This site posed the problem of covering greasy and polar surfaces with one small protein. Methionines and aromatic rings lay among charged side chains and exposed loop backbone, and burying a polar group costs energy unless something replaces its hydrogen bonds to water. The target was a DsbA family protein from Gammaproteobacteria, and the binder was an 83-residue helical minibinder. All structures here were modeled, so every effect on binding is a prediction, not a measurement.

Target sequence: MVKIHYLYDPMCGWCFGATPLVEMMYEMTSIQLVMHPGGMIKRREIDSGFRKMAQSHDQKIALSTGQVFSQAYHERLSGNESIILDSYITAQAIWVMEKHYDKGFLMLKSIQQAHYQSALDTSNPNVLAEIAIRLGADKHHWFDLMSAEGGHSSNAIQKSHMLMQQWSLQGFPSFIVEKEGKYTRLPHAQFYNNITGWRALLESL

Starting binder: MRELSEEELKGLLFFKFYQLGGDDDDDPDFNLWDFEKPESRKNKKYREKVKEAADEYEEFKGVKFSEDEVFDLVVEFLKELRQ

Predicted starting complex, target first:
């Protein structure tokens, strides 16, 4: 059994681009996927300059990975609607889904789809709750679990920063294979549009 | 003379250093955490990253940063991550 540490952020476009790579690891029974939230963005409303930078980067991501950014998402970025990004509340929701429902990756994927494809406000606790409930979370306990786990998810983010420094990781997404006490970085970037090569790499571990 | 703002720091770092999940992660001559080392300020690879960030920020935000200002922003961001 091989453990793979995945350093990610729910608001990172390259992490959305990496979804096919991560999903393959999640589906392989020979791999234990361990997810570490990055906390890239404390809750903030993004301005027109930030939106233009995001659109430029999103175009590069789409070309490199084949992931689809919806027309609705592009129109939202180009418009005047308030857009709030929050890497902490999204990581908190993913933490709850992982700890209590064993569905951390599915929650991450659903949040990314809500943001990049459905143009939904993932900073809104009710949007996150609706996603979680569709994945099987108990609607009567969801907000209590979110409240109870806030400190733990923040600690997980701090741990991620320490691991990035320890492992000399320089951004998101990043992948570290842990096997027999050794830690090796996977060169994921060359596989964004080469799923066959990625599978071969993962099977060689 | 410019005071750092959380918004300016996060915006610059988010798009230039933390969203660089591409081939730059395979570069043995670059490590984001080494921006705090004095020798990085004169290192060609780090100067290139800083210049790219400054040019991109000017293009999208309309604010002109010198390369040294960008270095200082990255150093401040790394200090905040340790807290």
């Amino acid at each position: 059994m091989v453990k793979i540490h995945y350093l990610y952020d729910p608001m990172c476009g390259w992490c959305f681009g990496a979804t096919p790579l991560v999903e393959m690891m999640y589906e392989m029974t020979s791999i234990q996927l361990v997810m570490h939230p990055g906390g890239m963005i404390k809750r903030r409303e993004i301005d027109s300059g930030f939106r233009k930078m995001a659109q430029s980067h999103d175009q590069k991501i789409a070309l490199s990975t084949g992931q689809v950014f919806s027309q609705a998402y592009h129109e939202r970025l180009s418009g005047n609607e308030s857009i709030i990004l929050d890497s902490y509340i999204t990581a908190q929701a993913i933490w709850v889904m992982e700890k209590h429902y064993d569905k951390g990756f599915l929650m991450l994927k659903s949040i990314q789809q809500a943001h990049y494809q459905s143009a939904l406000d993932t900073s809104n606790p009710n949007v996150l709750a609706e996603i979680a409930i569709r994945l099987g979370a108990d609607k009567h306990h969801w907000f209590d679990l979110m409240s109870a786990e806030g400190g733990h998810s923040s600690n997980a983010i701090q741990k991620s920063h320490m691991l990035m420094q320890q492992w000399s990781l320089q951004g998101f997404p990043s992948f570290i294979v842990e096997k027999e006490g050794k830690y090796t970085r996977l060169p994921h970037a060359q596989f964004y549009n080469n799923i066959t090569g990625w599978r071969a790499l993962l099977e060689s571990l | 003379m410019r005071e750092l703002s959380e918004e300016e720091l996060k915006g610059l770092l988010f798009f230039k250093f933390y969203q660089l999940g591409g081939d730059d992660d395979d570069d043995p001559d670059f490590n984001l955490w080494d921006f705090e080392k004095p020798e990085s300020r004169k290192n060609k690879k780090y100067r290139e990253k800083v210049k790219e960030a400054a040019d991109e920020y000017e293009e999208f935000k309309g604010v002109k940063f010198s390369e040294d200002e960008v270095f200082d922003l990255v150093v401040e961001f790394l200090k905040e991550l340790r807290q």

At the outset, the binder's first helix lay against target M40, F50 and M53, while its fourth helix ran past target G49 to H57. The loop after the first helix and the start of the second reached target M164 to Q170 and R185, and the fifth helix met target H161 and Q165. Each variant was made from the best design so far, called the incumbent, and compared with it. Mutations always refer to the binder.

## Variant 1: K61Y

K61Y was predicted to bind more tightly than the starting design. In the fourth helix, the lysine had formed a salt bridge with target D47 and rested against G49. Tyrosine lay against both, hydrogen-bonding to D47 and to the backbone of target F50, while binder F14 lost contact with target I41. Glycine leaves the neighboring backbone exposed, and a ring may have covered it better than a flexible, charged chain did. This variant became the incumbent.

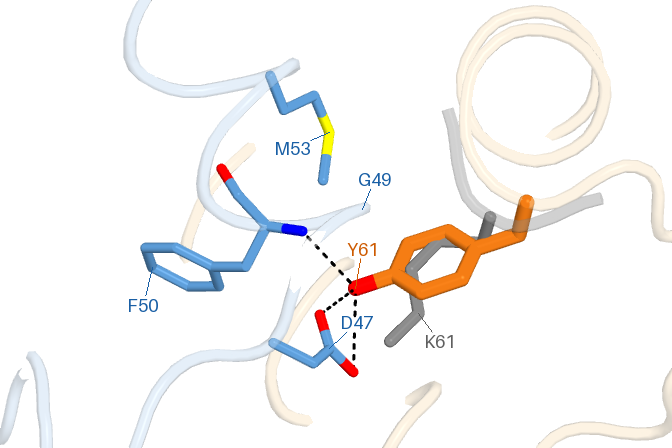
K61Y beside target D47, G49, F50 and M53, with the old side chain gray, the new one orange and target residues blue. In every panel, a dashed line is a polar contact in that particular model; the text goes by what most predictions agree on, which may be fewer bonds.

## Variant 2: Y18K+D25N

With Y18K+D25N, predicted affinity held steady. Lysine in the first helix kept the tyrosine's contacts with target M40 and F172, including a backbone hydrogen bond to F172, but no longer reached M164 or G171. In the loop, asparagine gave up the salt bridge to target R185 and bonded to the backbone of Q170. The losses may have been minor or offset, and neither mutation was kept.

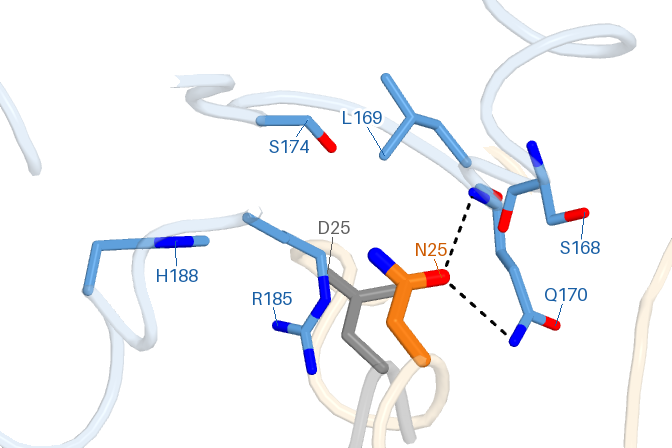
D25N near target Q170, S174, R185 and H188.

## Variant 3: F15Y

F15Y was expected to leave affinity about the same. The phenylalanine, in the first helix, had sat among target F50, M53, A54 and H57. Tyrosine exchanged A54 for M40, its hydroxyl found no hydrogen bond to the target, and binder Q19 lost its backbone bond to target W14. One aromatic ring apparently served as well as the other, so the incumbent stayed.

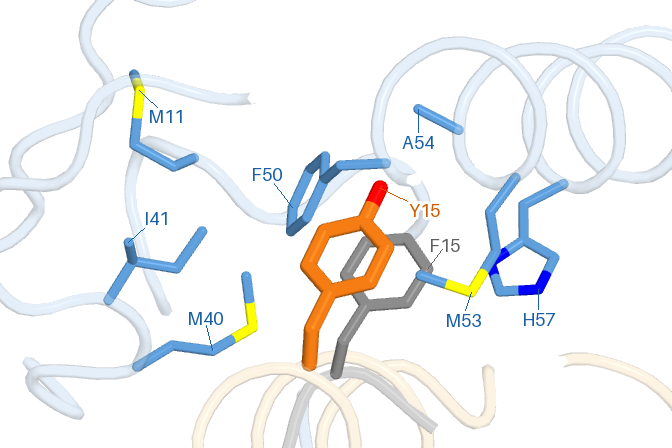
F15Y among target M40, F50, M53, A54 and H57.

## Variant 4: F15L

Predicted binding was essentially unchanged by F15L. Of the ring's target partners, the smaller leucine retained only M53. Backbone hydrogen bonds from binder Y18 to target F172 and from binder Q19 to target W14 also disappeared. The contacts did not explain why these losses cost so little, and the leucine was not adopted.

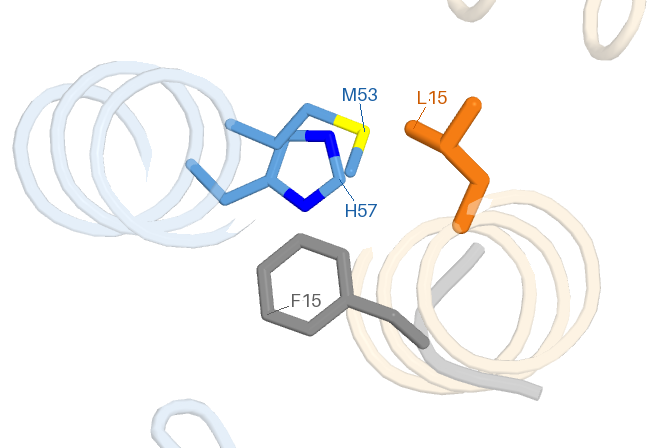
F15L near target M53 and H57, with the old binder laid onto the new pose.

## Variant 5: L81Y

L81Y was predicted to bind about as tightly as the incumbent. Leucine in the fifth helix had leaned on target H161. Tyrosine did likewise and added hydrogen bonds to H161 and to the backbone of target G38. Such bonds may only repay the cost of removing water from the groups involved, and L81 was retained.

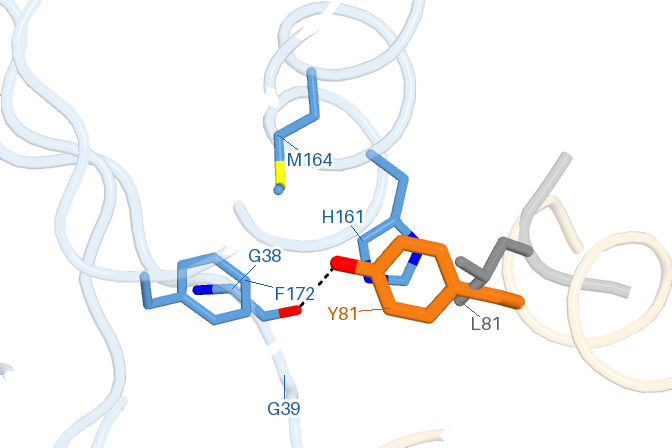
L81Y with target G38, G39, H161 and M164.

## Variant 6: Y61L

Y61L brought no clear change in predicted affinity. Leucine still covered target G49 but lost the tyrosine's hydrogen bonds to D47 and the F50 backbone, while binder F60 gained contact with target S56. This suggested that the benefit of K61Y owed less to the hydroxyl than to having a bulky, uncharged group over G49. The incumbent kept its tyrosine.

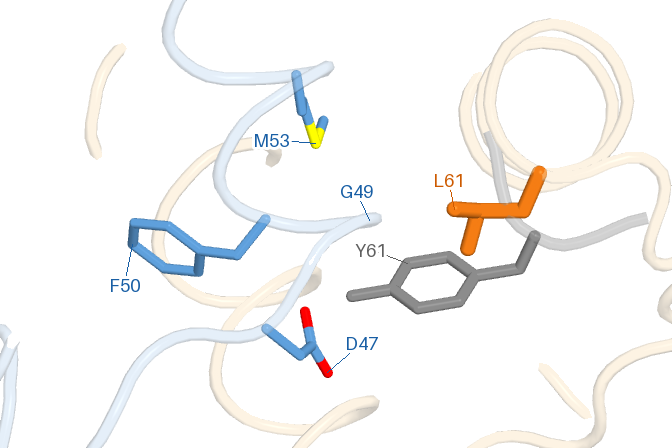
Y61L beside target D47, G49, F50 and M53.

## Variant 7: L12I+D24F+D26R

Predicted affinity fell with L12I+D24F+D26R, and the variant was dropped. Isoleucine in the first helix kept target M53 but lost F50. In the loop, F24 rested against target Q170 without the backbone hydrogen bond that D24 had made. R26 touched target A189, replacing an aspartate that had formed a salt bridge with R185. Putting a positive charge near that arginine was a plausible liability, although no single mutation could be blamed.

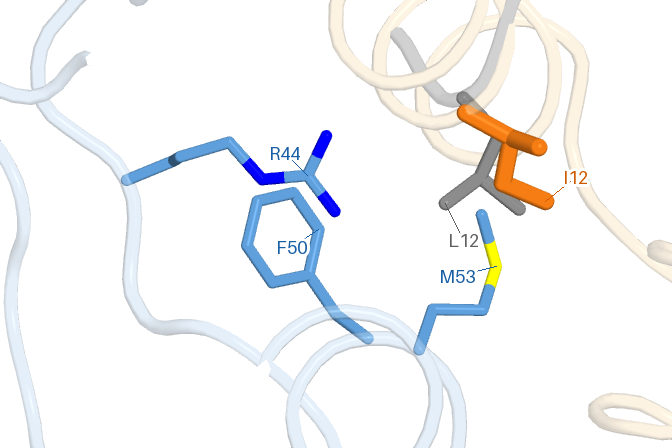
L12I near target R44, F50 and M53.

## Variant 8: L12Y+N31L+W33E

L12Y+N31L+W33E was expected to reduce affinity. Tyrosine at position 12 lost target F50, and leucine at loop position 31 settled against target S168, which the asparagine had only grazed. In the second helix, W33 had covered target M164, Q165 and S168 and hydrogen-bonded to the backbone of M164 and L169. Glutamate hardly reached this patch. Losing the indole, which combines a broad face with a hydrogen bond donor, was a likely but unisolated cause, and none of these mutations was kept.

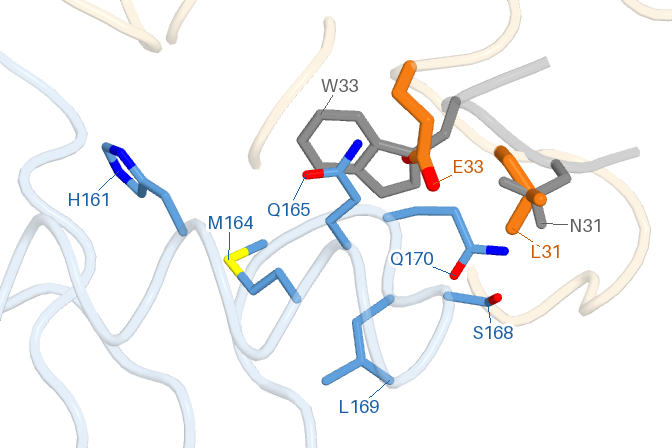
W33E and N31L near target M164, Q165, S168, L169 and Q170.

## Variant 9: F15S

F15S left predicted affinity roughly level. Serine only brushed target F50 and gave up the ring's contacts with M53, A54 and H57. Since tyrosine, leucine and serine had all been tolerated, position 15 apparently contributed little, however well seated its ring looked. The incumbent was unchanged.

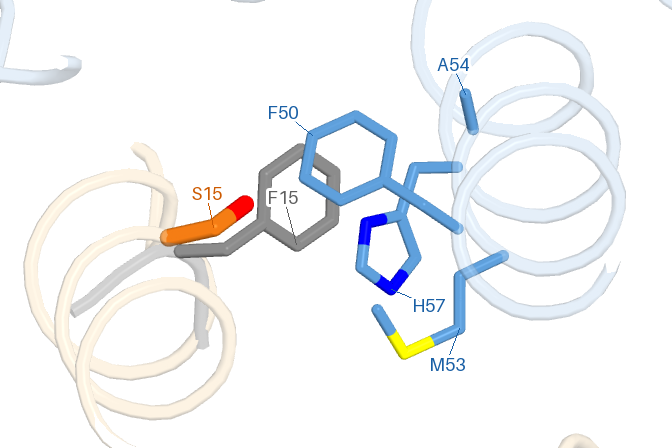
F15S facing target F50, M53, A54 and H57.

## Variant 10: E8K+G11F

E8K+G11F was predicted to bind far more tightly and became the incumbent. In the first helix, E8 had sat near the like charge of target D47, and G11 had scarcely met target R44. Neither new side chain made a lasting target contact, but the pose shifted. Binder E6 and K10 formed salt bridges with target R44 and D47, respectively, and binder L9 lay against R44, while F15 left target F50, M53 and A54.

The gain therefore seemed indirect. Relief of charge repulsion could have helped, as could replacing a glycine, which tends to destabilize helices, but the two effects were not separated.

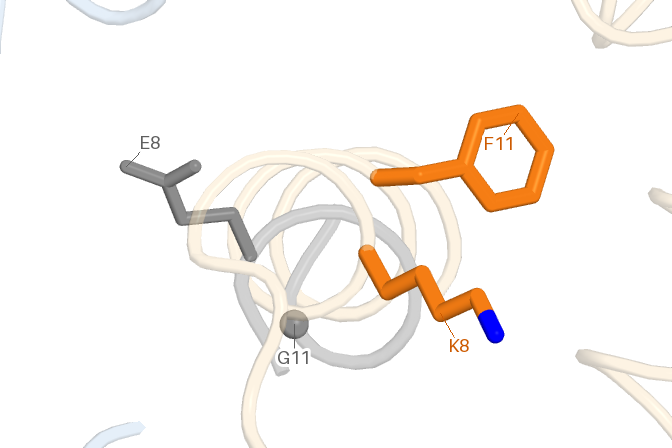
E8K and G11F, with the old binder laid onto the new pose and no target residue close enough to be drawn.

## Variant 11: F15Y+F17Y+R82L

Predicted affinity rose with F15Y+F17Y+R82L, making it the incumbent. Position 15 had no steady target contact before or after. F17, also in the first helix, had touched target M11, M40, I41 and F50, whereas Y17 lay against M40, F50, M53 and A54. In the fifth helix, L82 rested on target Q165 as the arginine had.

The pose moved again, and the salt bridges of binder E6 and K10 were lost. Binder Q19 bonded to the backbone of target Q170, and binder L20 met target M40 and paired backbone to backbone with F172. This new seating may have explained the gain, which could be credited only to the mutations together.

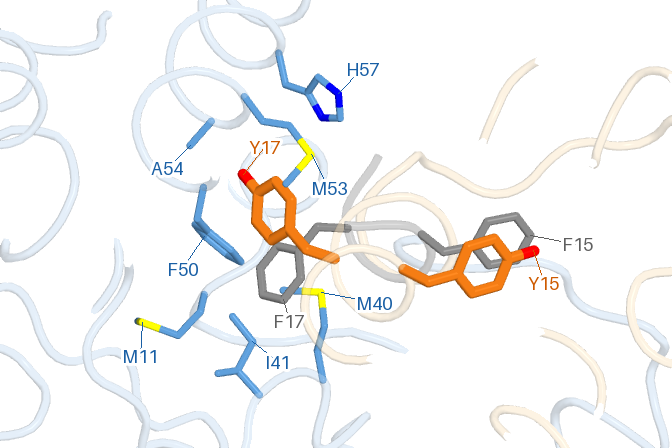
F17Y and F15Y with target M11, M40, I41, F50, M53 and A54.

## Variant 12: N31S

N31S was expected neither to enhance nor to reduce affinity. The loop asparagine had by now acquired a hydrogen bond to target S168, and the shorter serine lost it, merely skimming Q170. Contact with target M40 passed from binder L20 to K16. The bond to S168 appeared dispensable, perhaps because water could replace it, and the incumbent stood.

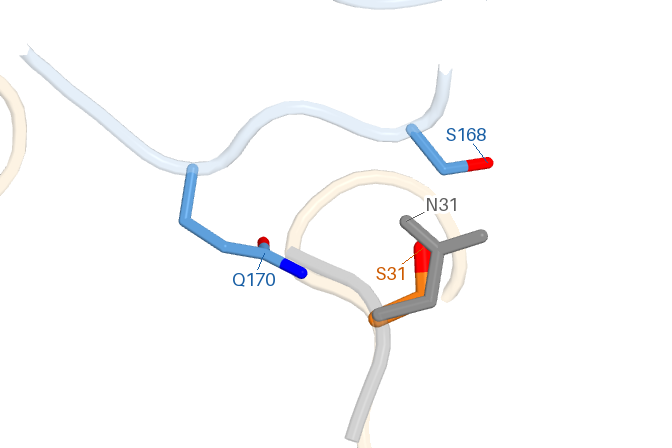
N31S beside target S168 and Q170.

## Variant 13: Y17E+N31D

Y17E+N31D was predicted to bind about as well as the incumbent and was not carried forward. Glutamate left target M40, M53 and A54 but stayed against F50, reached I41 and formed a salt bridge with R44. D31 preserved the hydrogen bond to target S168. The new charge pair may have compensated for the lost ring, as position 17 bordered both nonpolar and basic surface.

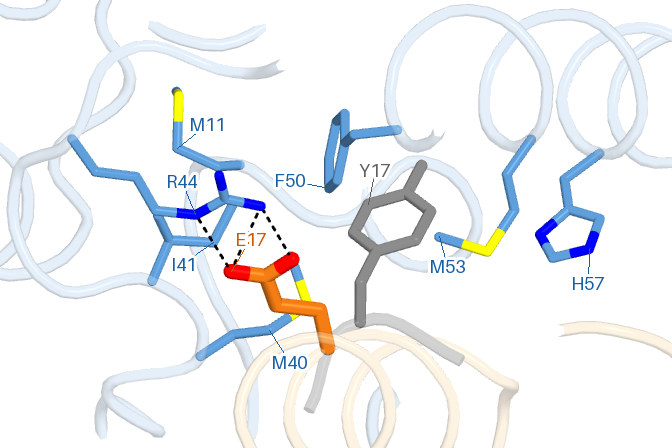
Y17E among target M40, I41, R44, F50 and M53.

## Variant 14: L20D

L20D was predicted to bind more weakly, so the leucine stayed. Late in the first helix, it had nestled against target M40 and F172. Aspartate lost M40 and lay against target C12 and F172, still bonding to the F172 backbone. Binder Q19 lost its bond to target Q170, and binder D23 lost its contact with target W14 and its backbone pairing with F172, despite some new bonds elsewhere. A carboxylate is costly to bury among nonpolar side chains, and it probably unsettled the adjoining loop as well.

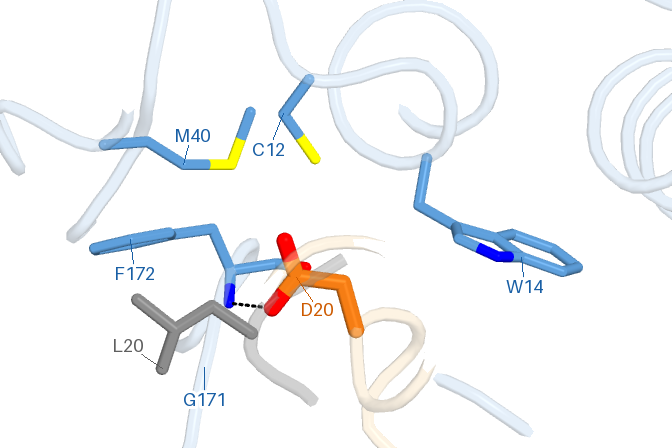
L20D with target C12, W14, M40 and F172, the old binder laid onto the new pose.

## Variant 15: L81F

Predicted affinity hardly moved with L81F. Phenylalanine kept the leucine's contact and backbone hydrogen bond with target H161 and extended to M164. As with tyrosine earlier, a larger side chain offered no evident advantage here, and the mutation was not kept.

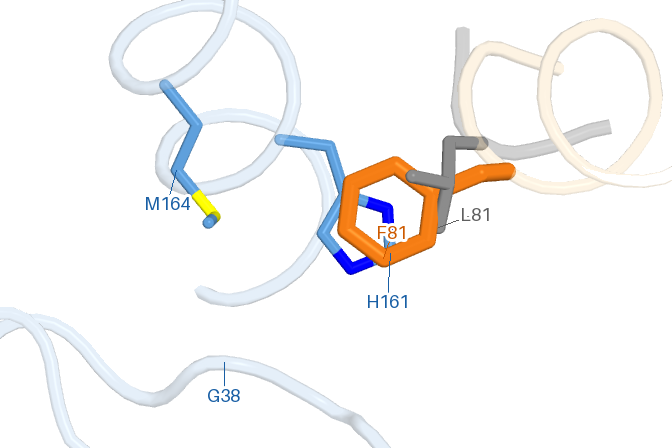
L81F near target G38, H161 and M164.

## Variant 16: K16R+F60E+L81E

K16R+F60E+L81E was expected to reduce affinity sharply and was discarded. Arginine in the first helix lay against target M40, which the lysine had hardly reached. F60 had spread across target G49, K52, M53 and S56, but glutamate held only M53. E81 stayed beside target H161 without the backbone hydrogen bond. The pose shifted, and binder Q19 and D23 lost their bonds to target Q170 and F172. Trading nonpolar cover for charge probably hurt, though the share due to each mutation was unknown.

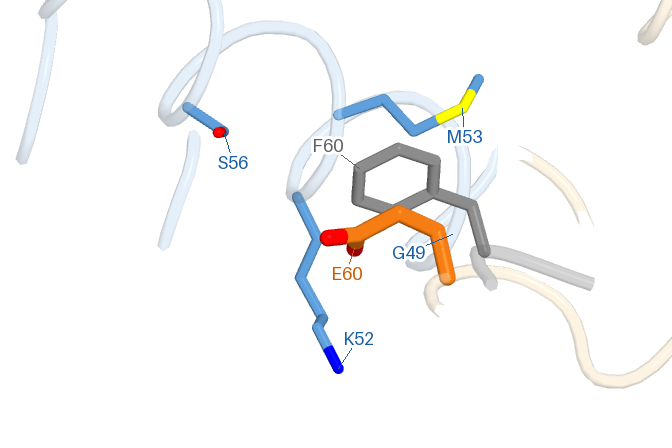
F60E against target G49, K52, M53 and S56.

## Variant 17: Y17N+D24N+L81E

With Y17N+D24N+L81E, predicted affinity fell, and the incumbent remained. N17 kept target F50 and M53 but lost M40 and A54, and E81 made only glancing contact with target H161. D24 had formed a salt bridge with target R185, touched S174 and bonded to the backbone of Q170 and P173. Asparagine instead touched G171 and made a backbone hydrogen bond to R185. Losing the acid's network was one plausible cause, but L81E had now appeared in two variants with weaker predicted binding and was also suspect.

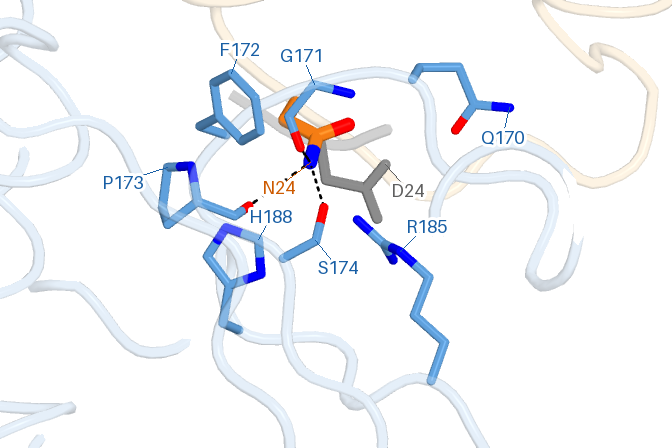
D24N among target Q170, G171, P173, S174 and R185.

## What the target wanted

The best design was variant 11, which carried E8K+G11F+F15Y+F17Y+K61Y+R82L. It was predicted to bind far more tightly than the starting design, and its interface was modeled with confidence.

Final binder: MRELSEEKLKFLLFYKYYQLGGDDDDDPDFNLWDFEKPESRKNKKYREKVKEAADEYEEFYGVKFSEDEVFDLVVEFLKELLQ

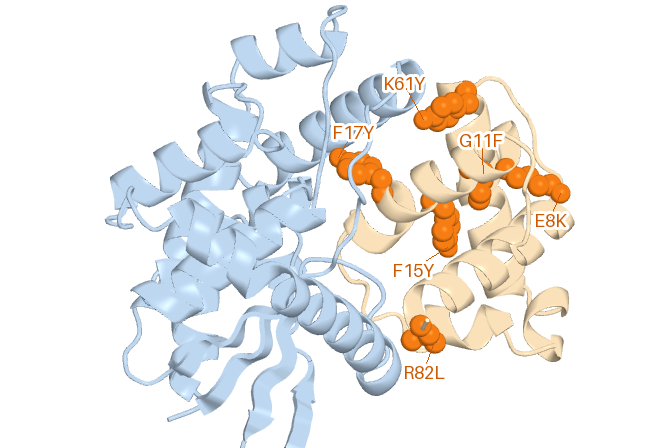
The final complex, with the target pale blue, the binder pale orange and side chains that differ from the start as orange spheres.

The predictions favored a nonpolar side chain at binder position 20, against target M40 and F172, and a bulky, uncharged one at 61, over target G49. They also supported keeping W33 along target M164 to L169, F60 across target G49 to S56, and the acids D24 and D26 near target R185, although these were changed only in combinations. Binder Q19 and D23 added hydrogen bonds to the backbone of target Q170 and F172. The largest predicted gain came from K8 and F11 together, which seemed to reposition the binder without steadily touching the target.

Binder position 17 covered target M40, F50 and M53 with tyrosine, yet accepted a glutamate that reached target R44 when paired with N31D. Position 81 accepted leucine, phenylalanine or tyrosine beside target H161, and positions 15 and 31 tolerated smaller side chains. The predictions argued most directly against aspartate at 20 and, less certainly, against glutamate at 33, 60 or 81, substitutions at 12, and removal of the acids at 24 and 26.